# Editing a Nanobody Against a Ferrous Iron Transport Protein, One Template at a Time

The target is ferrous iron transport protein A from Vampirovibrio, shown here as a sequence that may be one domain of it: MQLLQADVGKTLFIRTIADPQAATAAIRLGISSGETVVLAAKVPGGPLVLQRGNVEIALGRDICKHIEVDAE

The binder is a nanobody, numbered sequentially along its chain, and the first template is: EVQLQESGGGLVQAGGSLRLSCAASGSISSDAYMGWYRQAPGKQREVVAVISGEGTTHYVDSVKGRFTISRDNAKNTVYLQMNSLKPEDTAVYYCNVYTNRGISIVEWGKGTLVTVSS

Predicted structure:
Amino acid sequence: MQLLQADVGKTLFIRTIADPQAATAAIRLGISSGETVVLAAKVPGGPLVLQRGNVEIALGRDICKHIEVDAE
Amino acid sequence: EVQLQESGGGLVQAGGSLRLSCAASGSISSDAYMGWYRQAPGKQREVVAVISGEGTTHYVDSVKGRFTISRDNAKNTVYLQMNSLKPEDTAVYYCNVYTNRGISIVEWGKGTLVTVSS
Repeated sequence: MQLLQADVGKTLFIRTIADPQAATAAIRLGISSGETVVLAAKVPGGPLVLQRGNVEIALGRDICKHIEVDAE
Repeated sequence: EVQLQESGGGLVQAGGSLRLSCAASGSISSDAYMGWYRQAPGKQREVVAVISGEGTTHYVDSVKGRFTISRDNAKNTVYLQMNSLKPEDTAVYYCNVYTNRGISIVEWGKGTLVTVSS
């Protein structure tokens, strides 16, 4: 499913990040295919917040539309 | 680069009001979102309210009509006016700043405790 369709509080498995520039930026923050994260916050029309370990990472919608996940 | 300081928490009886403030030091872009989140004991941190750089607001359903988010761009400060407080609003309240473009680490304040007694 697309990341934007996921529910807050779910553990998500990152399947793909389709845009090369988005994938490169995400890897620097520990977000890549094969990683798991928790969707900590979702604001309609706004950014999503992912929790990875002790770090929260904000993703703008321009990034989120390129990310596919599996929900737990 | 941005430092956040929450204030205004405390102990209040149900039905009461509190106003939270969060001052940000440093440079904040004009399109930044500012928001309030809360975390009750044993629960995940949840969004409470968010305000965009243009002033568009969003609230979680459980606080609509009771809480009002606002910002003072001259002071780089976001506020949360909390009315008609309920015991289930008891939590540590955090503010943050982030953008709706790109990818970044979220900057959080230390939080301010709000306790609502019955």

Every structure and every verdict below is computed from a predicted interface; none rests on a measured affinity.

## N100S, R101L and G102A

Three neighbours in CDR3 change: N to S at position 100, R to L at 101 and G to A at 102. In the template, N100 packs against the target's G46, P47 and R61. Its side chain hydrogen-bonds to the backbone of G45 and R61, and its own backbone pairs with R61. R101 only grazes G60 and D62, while G102 bonds through its backbone to G60 and D62.

From what the model says, this trio likely diminishes binding, so the template stays. The mutant's placement is too uncertain to read contacts from. One possible reason is that serine is shorter than asparagine and reaches less far.

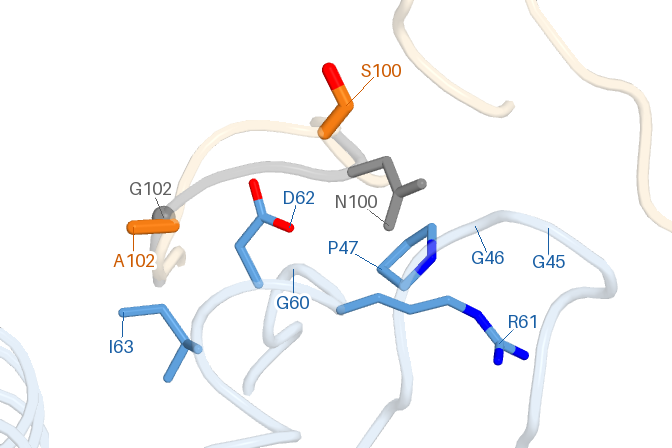
N100S and G102A, with old side chains in gray, new ones in orange and the target's G45, G46, P47, G60, R61, D62 and I63 in blue. Dashes in these pictures mark polar contacts in a single prediction; only those that persist from model to model count as bonds in the text.

## I28L, Y98H and I103A

The next mutant takes I to L at position 28 in CDR1, and Y to H at 98 and I to A at 103 in CDR3. I28 has no lasting contact with the target. Y98 rests on P47 and A58, and I103 is buried among A25, A26, L29, I57 and L59.

Relative to the template, the three edits together are predicted to make the interaction with the target stronger, and this mutant becomes the new template. H98 keeps both of its predecessor's contacts, while A103 makes only light ones. Elsewhere, the binder's Y33 adds V43 and its R45 forms a salt bridge with the target's E56. That new charge pairing may help, but no single edit can be credited.

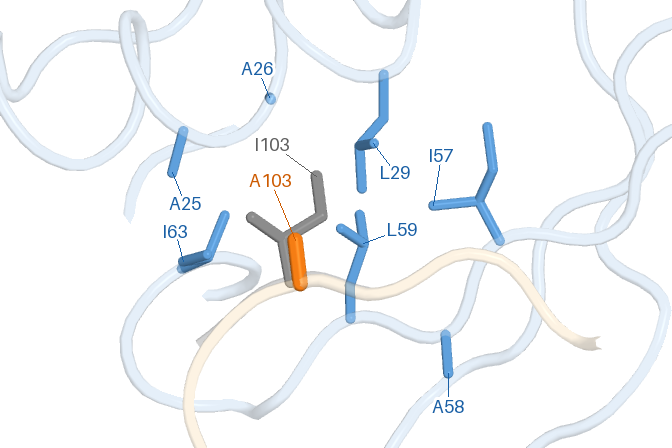
I103A beside the target's A25, A26, L29, I57, A58, L59 and I63.

## Y33K

One edit stands alone here: Y to K at position 33 in CDR1. The tyrosine lies against the target's V43, G46 and P47, and its side chain hydrogen-bonds to the backbone of G45.

Once Y33K is introduced, the binder becomes, by prediction, a weaker binder, and the template is kept. The model finds no dependable placement for the lysine. A likely reason is that a flexible charged chain replaces an aromatic ring beside the largely apolar V43 and P47.

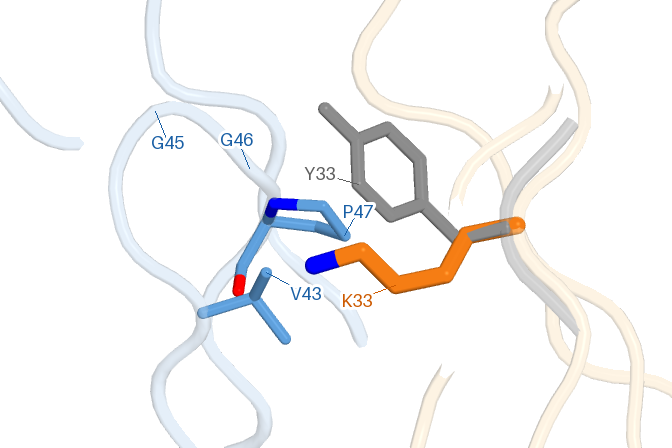
Y33K, with the mutant laid onto the earlier pose, near the target's V43, G45, G46 and P47.

## Y33W, R101P and S104R

Position 33 now goes from Y to W, joined in CDR3 by R to P at 101 and S to R at 104. Y33 has the contacts just described, and R101 lightly meets G60 and D62. S104 pairs backbone to backbone with the target's A58.

From what the model says, the combination likely diminishes binding, and the template is unchanged. W33 packs against G46, P47, A58 and G60 but loses the hydrogen bond to G45; R104 finds no stable partner. Tryptophan keeps an aromatic ring but lacks tyrosine's hydroxyl, which may be part of the cost.

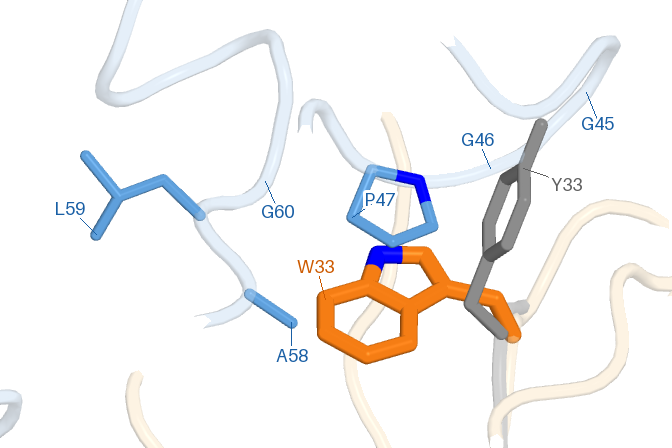
Y33W, with the old binder laid onto the new pose, near the target's G45, G46, P47, A58, L59 and G60.

## Y33P, V50T, T99M and S104A

This mutant combines Y to P at position 33, V to T at 50 in CDR2, and T to M at 99 and S to A at 104 in CDR3. V50 packs on the target's V43, T99 skims P47 and G60, and Y33 and S104 hold their places as before.

Relative to the template, the four edits are predicted to make the interaction with the target much weaker, so they are dropped. No trustworthy contacts emerge. Proline offers neither the ring nor the hydroxyl of Y33, a plausible contributor among four changes.

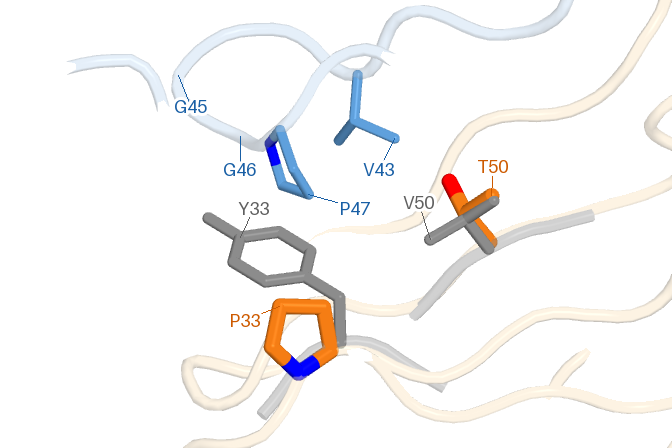
Y33P and V50T, with the mutant laid onto the earlier pose, near the target's V43, G45, G46 and P47.

## V50P, N100K, A103G and S104G

Here V becomes P at position 50, N becomes K at 100, A becomes G at 103 and S becomes G at 104. N100 still bonds to G45 and R61 and packs on G46 and R61. A103 lightly touches A25, L29, A58, L59 and I63; V50 and S104 meet V43 and A58.

Once these edits are introduced, the binder becomes, by prediction, a far weaker binder, and the template remains. The modelled position is unreliable. Lysine at 100 would bring a positive charge close to the target's positive R61, which may contribute.

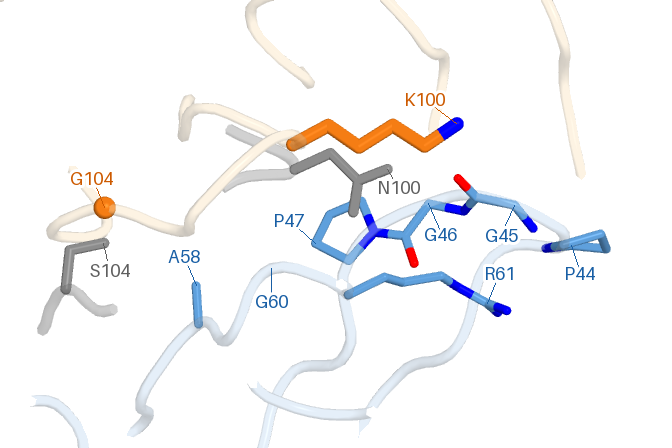
N100K and S104G, with the mutant laid onto the earlier pose, near the target's P44, G45, G46, P47, A58, G60 and R61.

## H58E, S104L and V106T

The edits are H to E at position 58 in CDR2, and S to L at 104 and V to T at 106 in CDR3. H58 sits on the target's P44 and S104 pairs with A58. V106 packs on E56, I57 and A58 while its backbone pairs with E56.

From what the model says, this set likely diminishes binding greatly, and the template stands. The new contacts cannot be read with confidence. Threonine makes position 106 more polar beside the apolar I57 and A58, one possible factor.

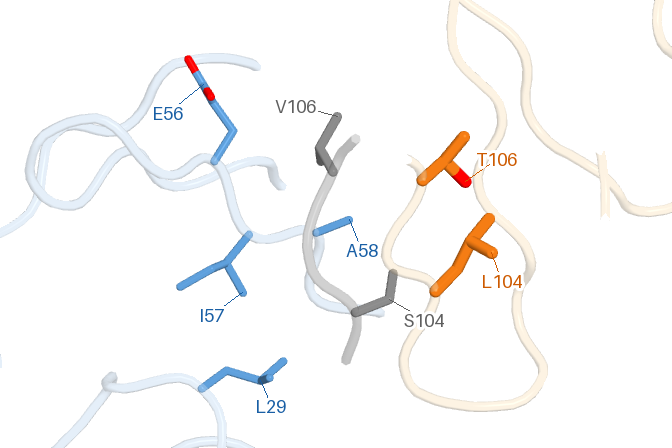
V106T and S104L, with the mutant laid onto the earlier pose, near the target's L29, E56, I57 and A58.

## S104T

Position 104 is now tested by itself, S to T. The serine's contribution is the backbone pairing with the target's A58.

Relative to the template, S104T is predicted to make the interaction with the target weaker, so serine stays. The binder settles in a different pose, with T104 packing on I63 in place of the A58 pairing. Threonine is slightly bulkier than serine, and that small increase may be enough to disturb the fit.

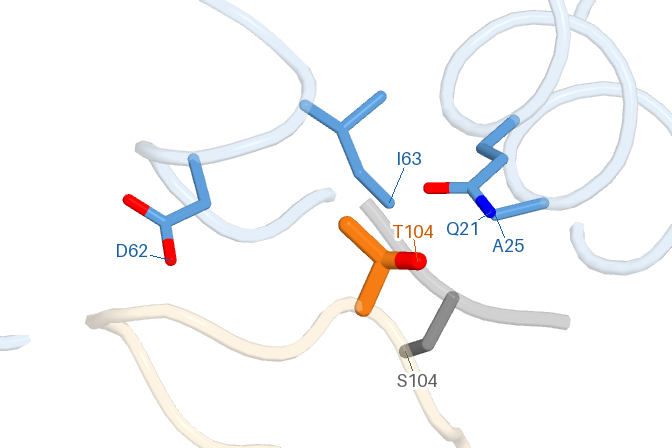
S104T, with the old binder laid onto the new pose, near the target's Q21, A25, D62 and I63.

## S29P, H58K, T99R and R101Y

Four edits arrive together: S to P at position 29 in CDR1, H to K at 58 in CDR2, and T to R at 99 and R to Y at 101 in CDR3. S29 has no steady target contact, H58 rests on P44, and T99 and R101 touch their neighbours only lightly.

Once the four are introduced, the binder becomes, by prediction, a tighter binder, and this mutant is the new template. K58 covers both P44 and G45, and Y101 packs on D62. R99 still makes only faint contact, and P29 makes none. The larger side chain at 101 may help by filling more space, though the edits are not separated.

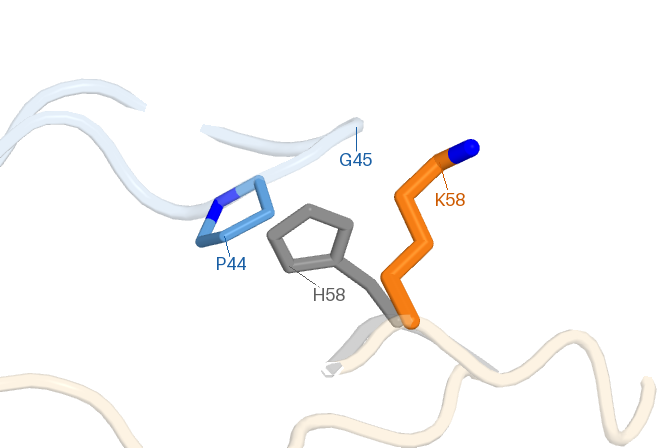
H58K, with the old binder laid onto the new pose, near the target's P44 and G45.

## V50I, H98Y, G102T and V106N

This mutant takes V to I at position 50, H back to Y at 98, G to T at 102 and V to N at 106. V50 lightly meets V43 and P44, and H98 packs on V43, P47 and A58. G102 keeps its backbone bonds to G60 and D62, while V106 packs on V49, E56 and A58 and pairs with E56.

From what the model says, the group likely diminishes binding greatly; the template is retained. Its contacts are not dependable. Asparagine puts a polar group where V106 meets the apolar V49 and A58, a likely handicap.

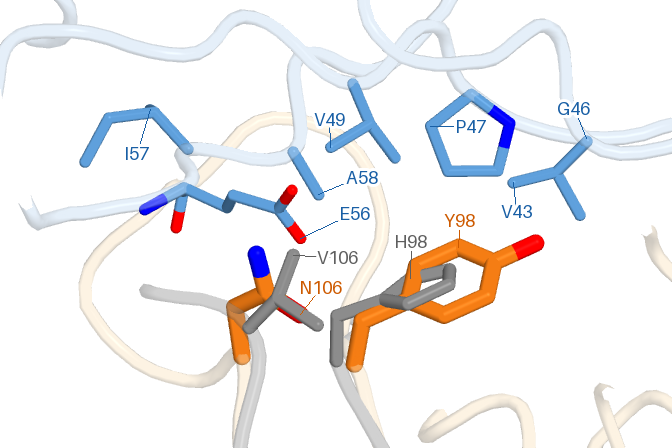
V106N and H98Y, with the mutant laid onto the earlier pose, near the target's V43, G46, P47, V49, E56, I57 and A58.

## Y33F, K58E, R99V and Y101F

Both tyrosines become F, at positions 33 and 101, alongside K to E at 58 and R to V at 99. Y33 packs on V43 and G46 and hydrogen-bonds to the backbone of P44. K58 covers P44 and G45, R99 brushes P47 and A58, and Y101 packs on D62.

Relative to the template, the edits are predicted to make the interaction with the target much weaker, so none is carried forward. F33 still packs well but loses its hydrogen bond, F101 has a looser hold on D62, and E58 keeps only P44. Phenylalanine's missing hydroxyl may explain part of this.

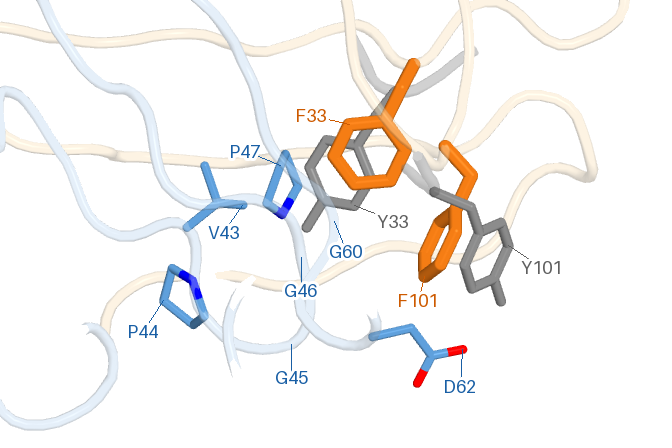
Y33F and Y101F near the target's V43, P44, G45, G46, P47, G60 and D62.

## G53S

A single edit follows, G to S at position 53 in CDR2. The glycine has no steady contact with the target.

Once G53S is introduced, the binder becomes, by prediction, a tighter binder, and the mutant becomes the template. S53 does not contact the target either, so the interface offers no explanation for the gain.

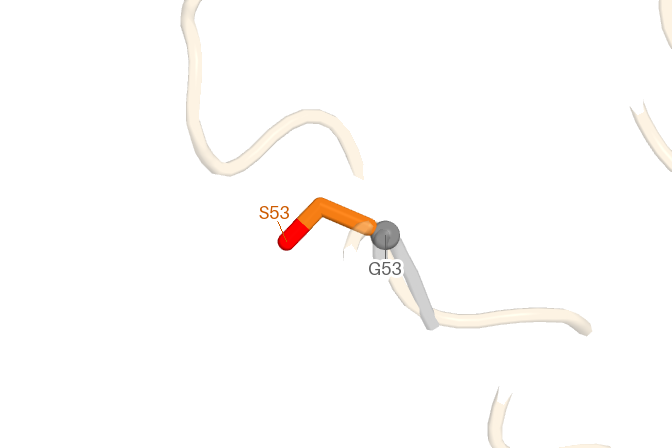
G53S, with no target residue close enough to be drawn.

## R99N, Y101M and G102N

Three adjacent CDR3 positions change: R to N at 99, Y to M at 101 and G to N at 102. R99 barely meets P47 and A58, Y101 packs on D62, and G102 bonds through its backbone to G60 and D62.

From what the model says, these edits likely diminish binding greatly, and the template holds. No firm contacts can be assigned. Asparagine adds a side chain where glycine has none, which may crowd this close backbone contact.

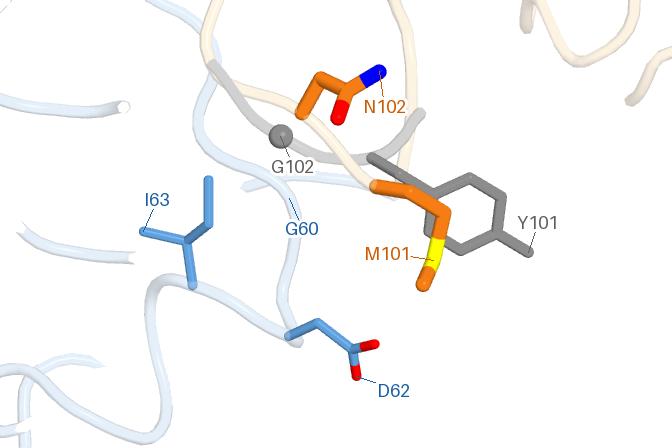
G102N and Y101M near the target's G60, D62 and I63.

## Y33V, K58N, H98Y and A103V

Now Y becomes V at position 33, K becomes N at 58, H becomes Y at 98 and A becomes V at 103. Y33 packs on V43, G45 and G46 and bonds to P44's backbone. K58 covers P44 and G45, H98 meets V43, P47 and A58, and A103 rests on A25.

Relative to the template, the mutant's interaction with the target is predicted to be weaker, and the template stays. V103 gains contacts with A26, L29, L59 and I63, yet V33 is left with P47 alone. Valine lacks both the ring and the hydroxyl of tyrosine, a likely part of the loss.

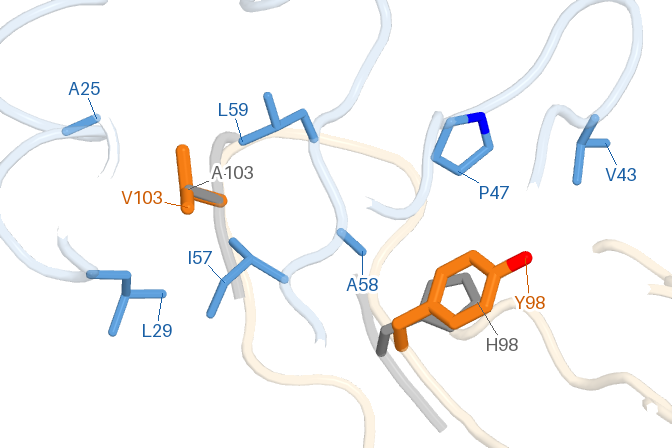
A103V and H98Y near the target's A25, L29, V43, P47, I57, A58 and L59.

## Y101A, A103S, S104Y and V106P

All four edits fall in CDR3: Y to A at position 101, A to S at 103, S to Y at 104 and V to P at 106. The old residues meet, in turn, D62, A25, A58, and the group V49, E56 and A58.

Once they are introduced, the binder becomes, by prediction, a far weaker binder, so the template is kept. The model gives no secure placement. Tyrosine is much larger than the serine it replaces at 104, which may disrupt the fit.

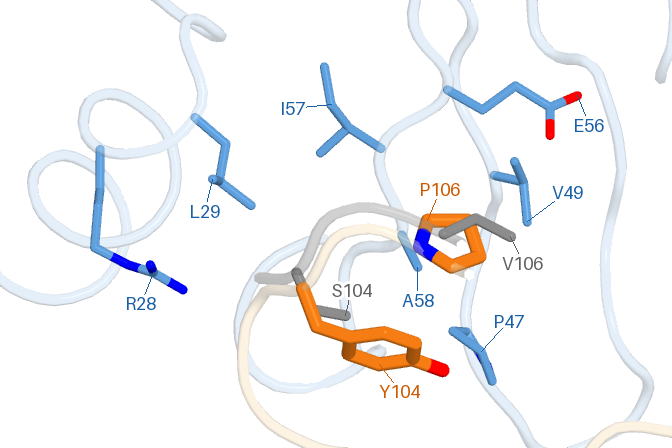
V106P and S104Y near the target's R28, L29, P47, V49, E56, I57 and A58.

## V50I, A103L, S104P and I105F

The edits are V to I at position 50, A to L at 103, S to P at 104 and I to F at 105. V50 packs on P44, A103 on A25, and I105 on L29 and V55, while S104 pairs with A58.

From what the model says, the combination likely diminishes binding greatly, and the template is unchanged. Its contacts remain unresolved. Every replacement is larger than the original, so crowding is a reasonable suspicion.

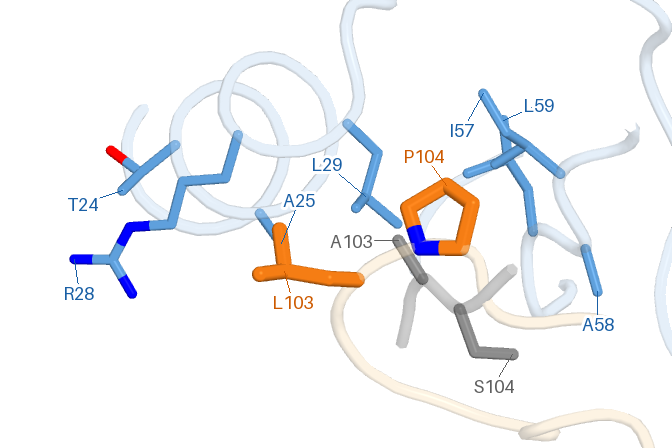
S104P and A103L, with the mutant laid onto the earlier pose, near the target's T24, A25, R28, L29, I57, A58 and L59.

## Y33P, G102R and S104A

The last mutant takes Y to P at position 33, G to R at 102 and S to A at 104. Y33 packs on V43, G45 and G46 and bonds to P44; G102 and S104 make their backbone bonds to G60, D62 and A58.

Relative to the template, the three edits are predicted to make the interaction with the target much weaker, and they are not adopted. The pose cannot be trusted. Arginine is a large side chain to place where glycine had none, a probable difficulty.

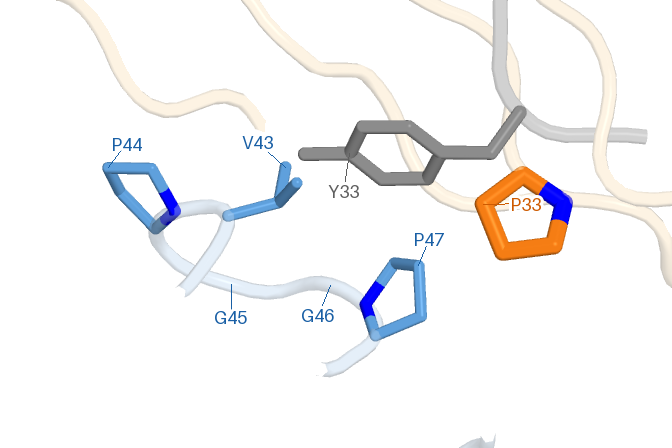
Y33P near the target's V43, P44, G45, G46 and P47.

## The final design

The best design is the template that G53S produced, predicted to bind far better than the start: EVQLQESGGGLVQAGGSLRLSCAASGSLPSDAYMGWYRQAPGKQREVVAVISSEGTTKYVDSVKGRFTISRDNAKNTVYLQMNSLKPEDTAVYYCNVHRNYGASIVEWGKGTLVTVSS

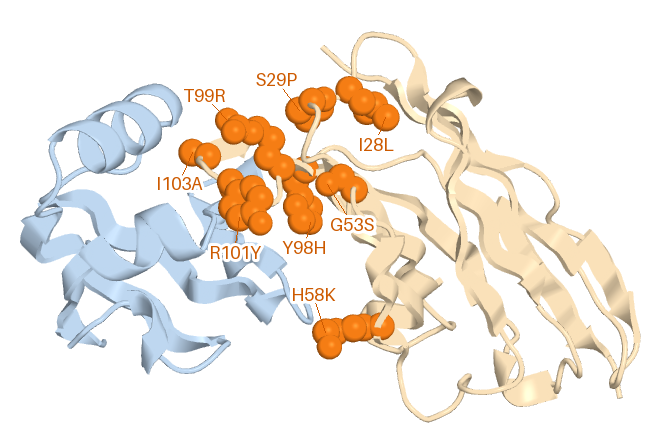
The whole final complex, with the target in pale blue, the binder in pale orange and side chains that differ from the start as orange spheres.

## What this target wants from a binder

The predictions favor a tyrosine at position 33, with a ring to lie along V43, G45 and G46 and a hydroxyl to bond nearby backbone. Lysine fares worse there on its own; tryptophan, phenylalanine, valine and proline do so only in company.

In CDR3, they favor keeping S104, where threonine alone is enough to weaken the predicted binding and every other replacement sits in a losing group. G102 is best left without a side chain, and V106 left apolar, though neither is tested alone. The same caution covers N100, V50 and I105, whose replacements all appear in weaker mutants.

Lysine at 58 and tyrosine at 101 arrive in a favored group, and later replacements of either belong to weaker ones. Glutamate at 58 is best avoided: it appears in two much weaker mutants. Histidine at 98 and alanine at 103 also arrive together in a favored group; at 103, regaining apolar contacts with valine does not rescue its mutant.

Finally, G53S is favored by itself without touching the target, a reminder that contacts alone do not account for every prediction.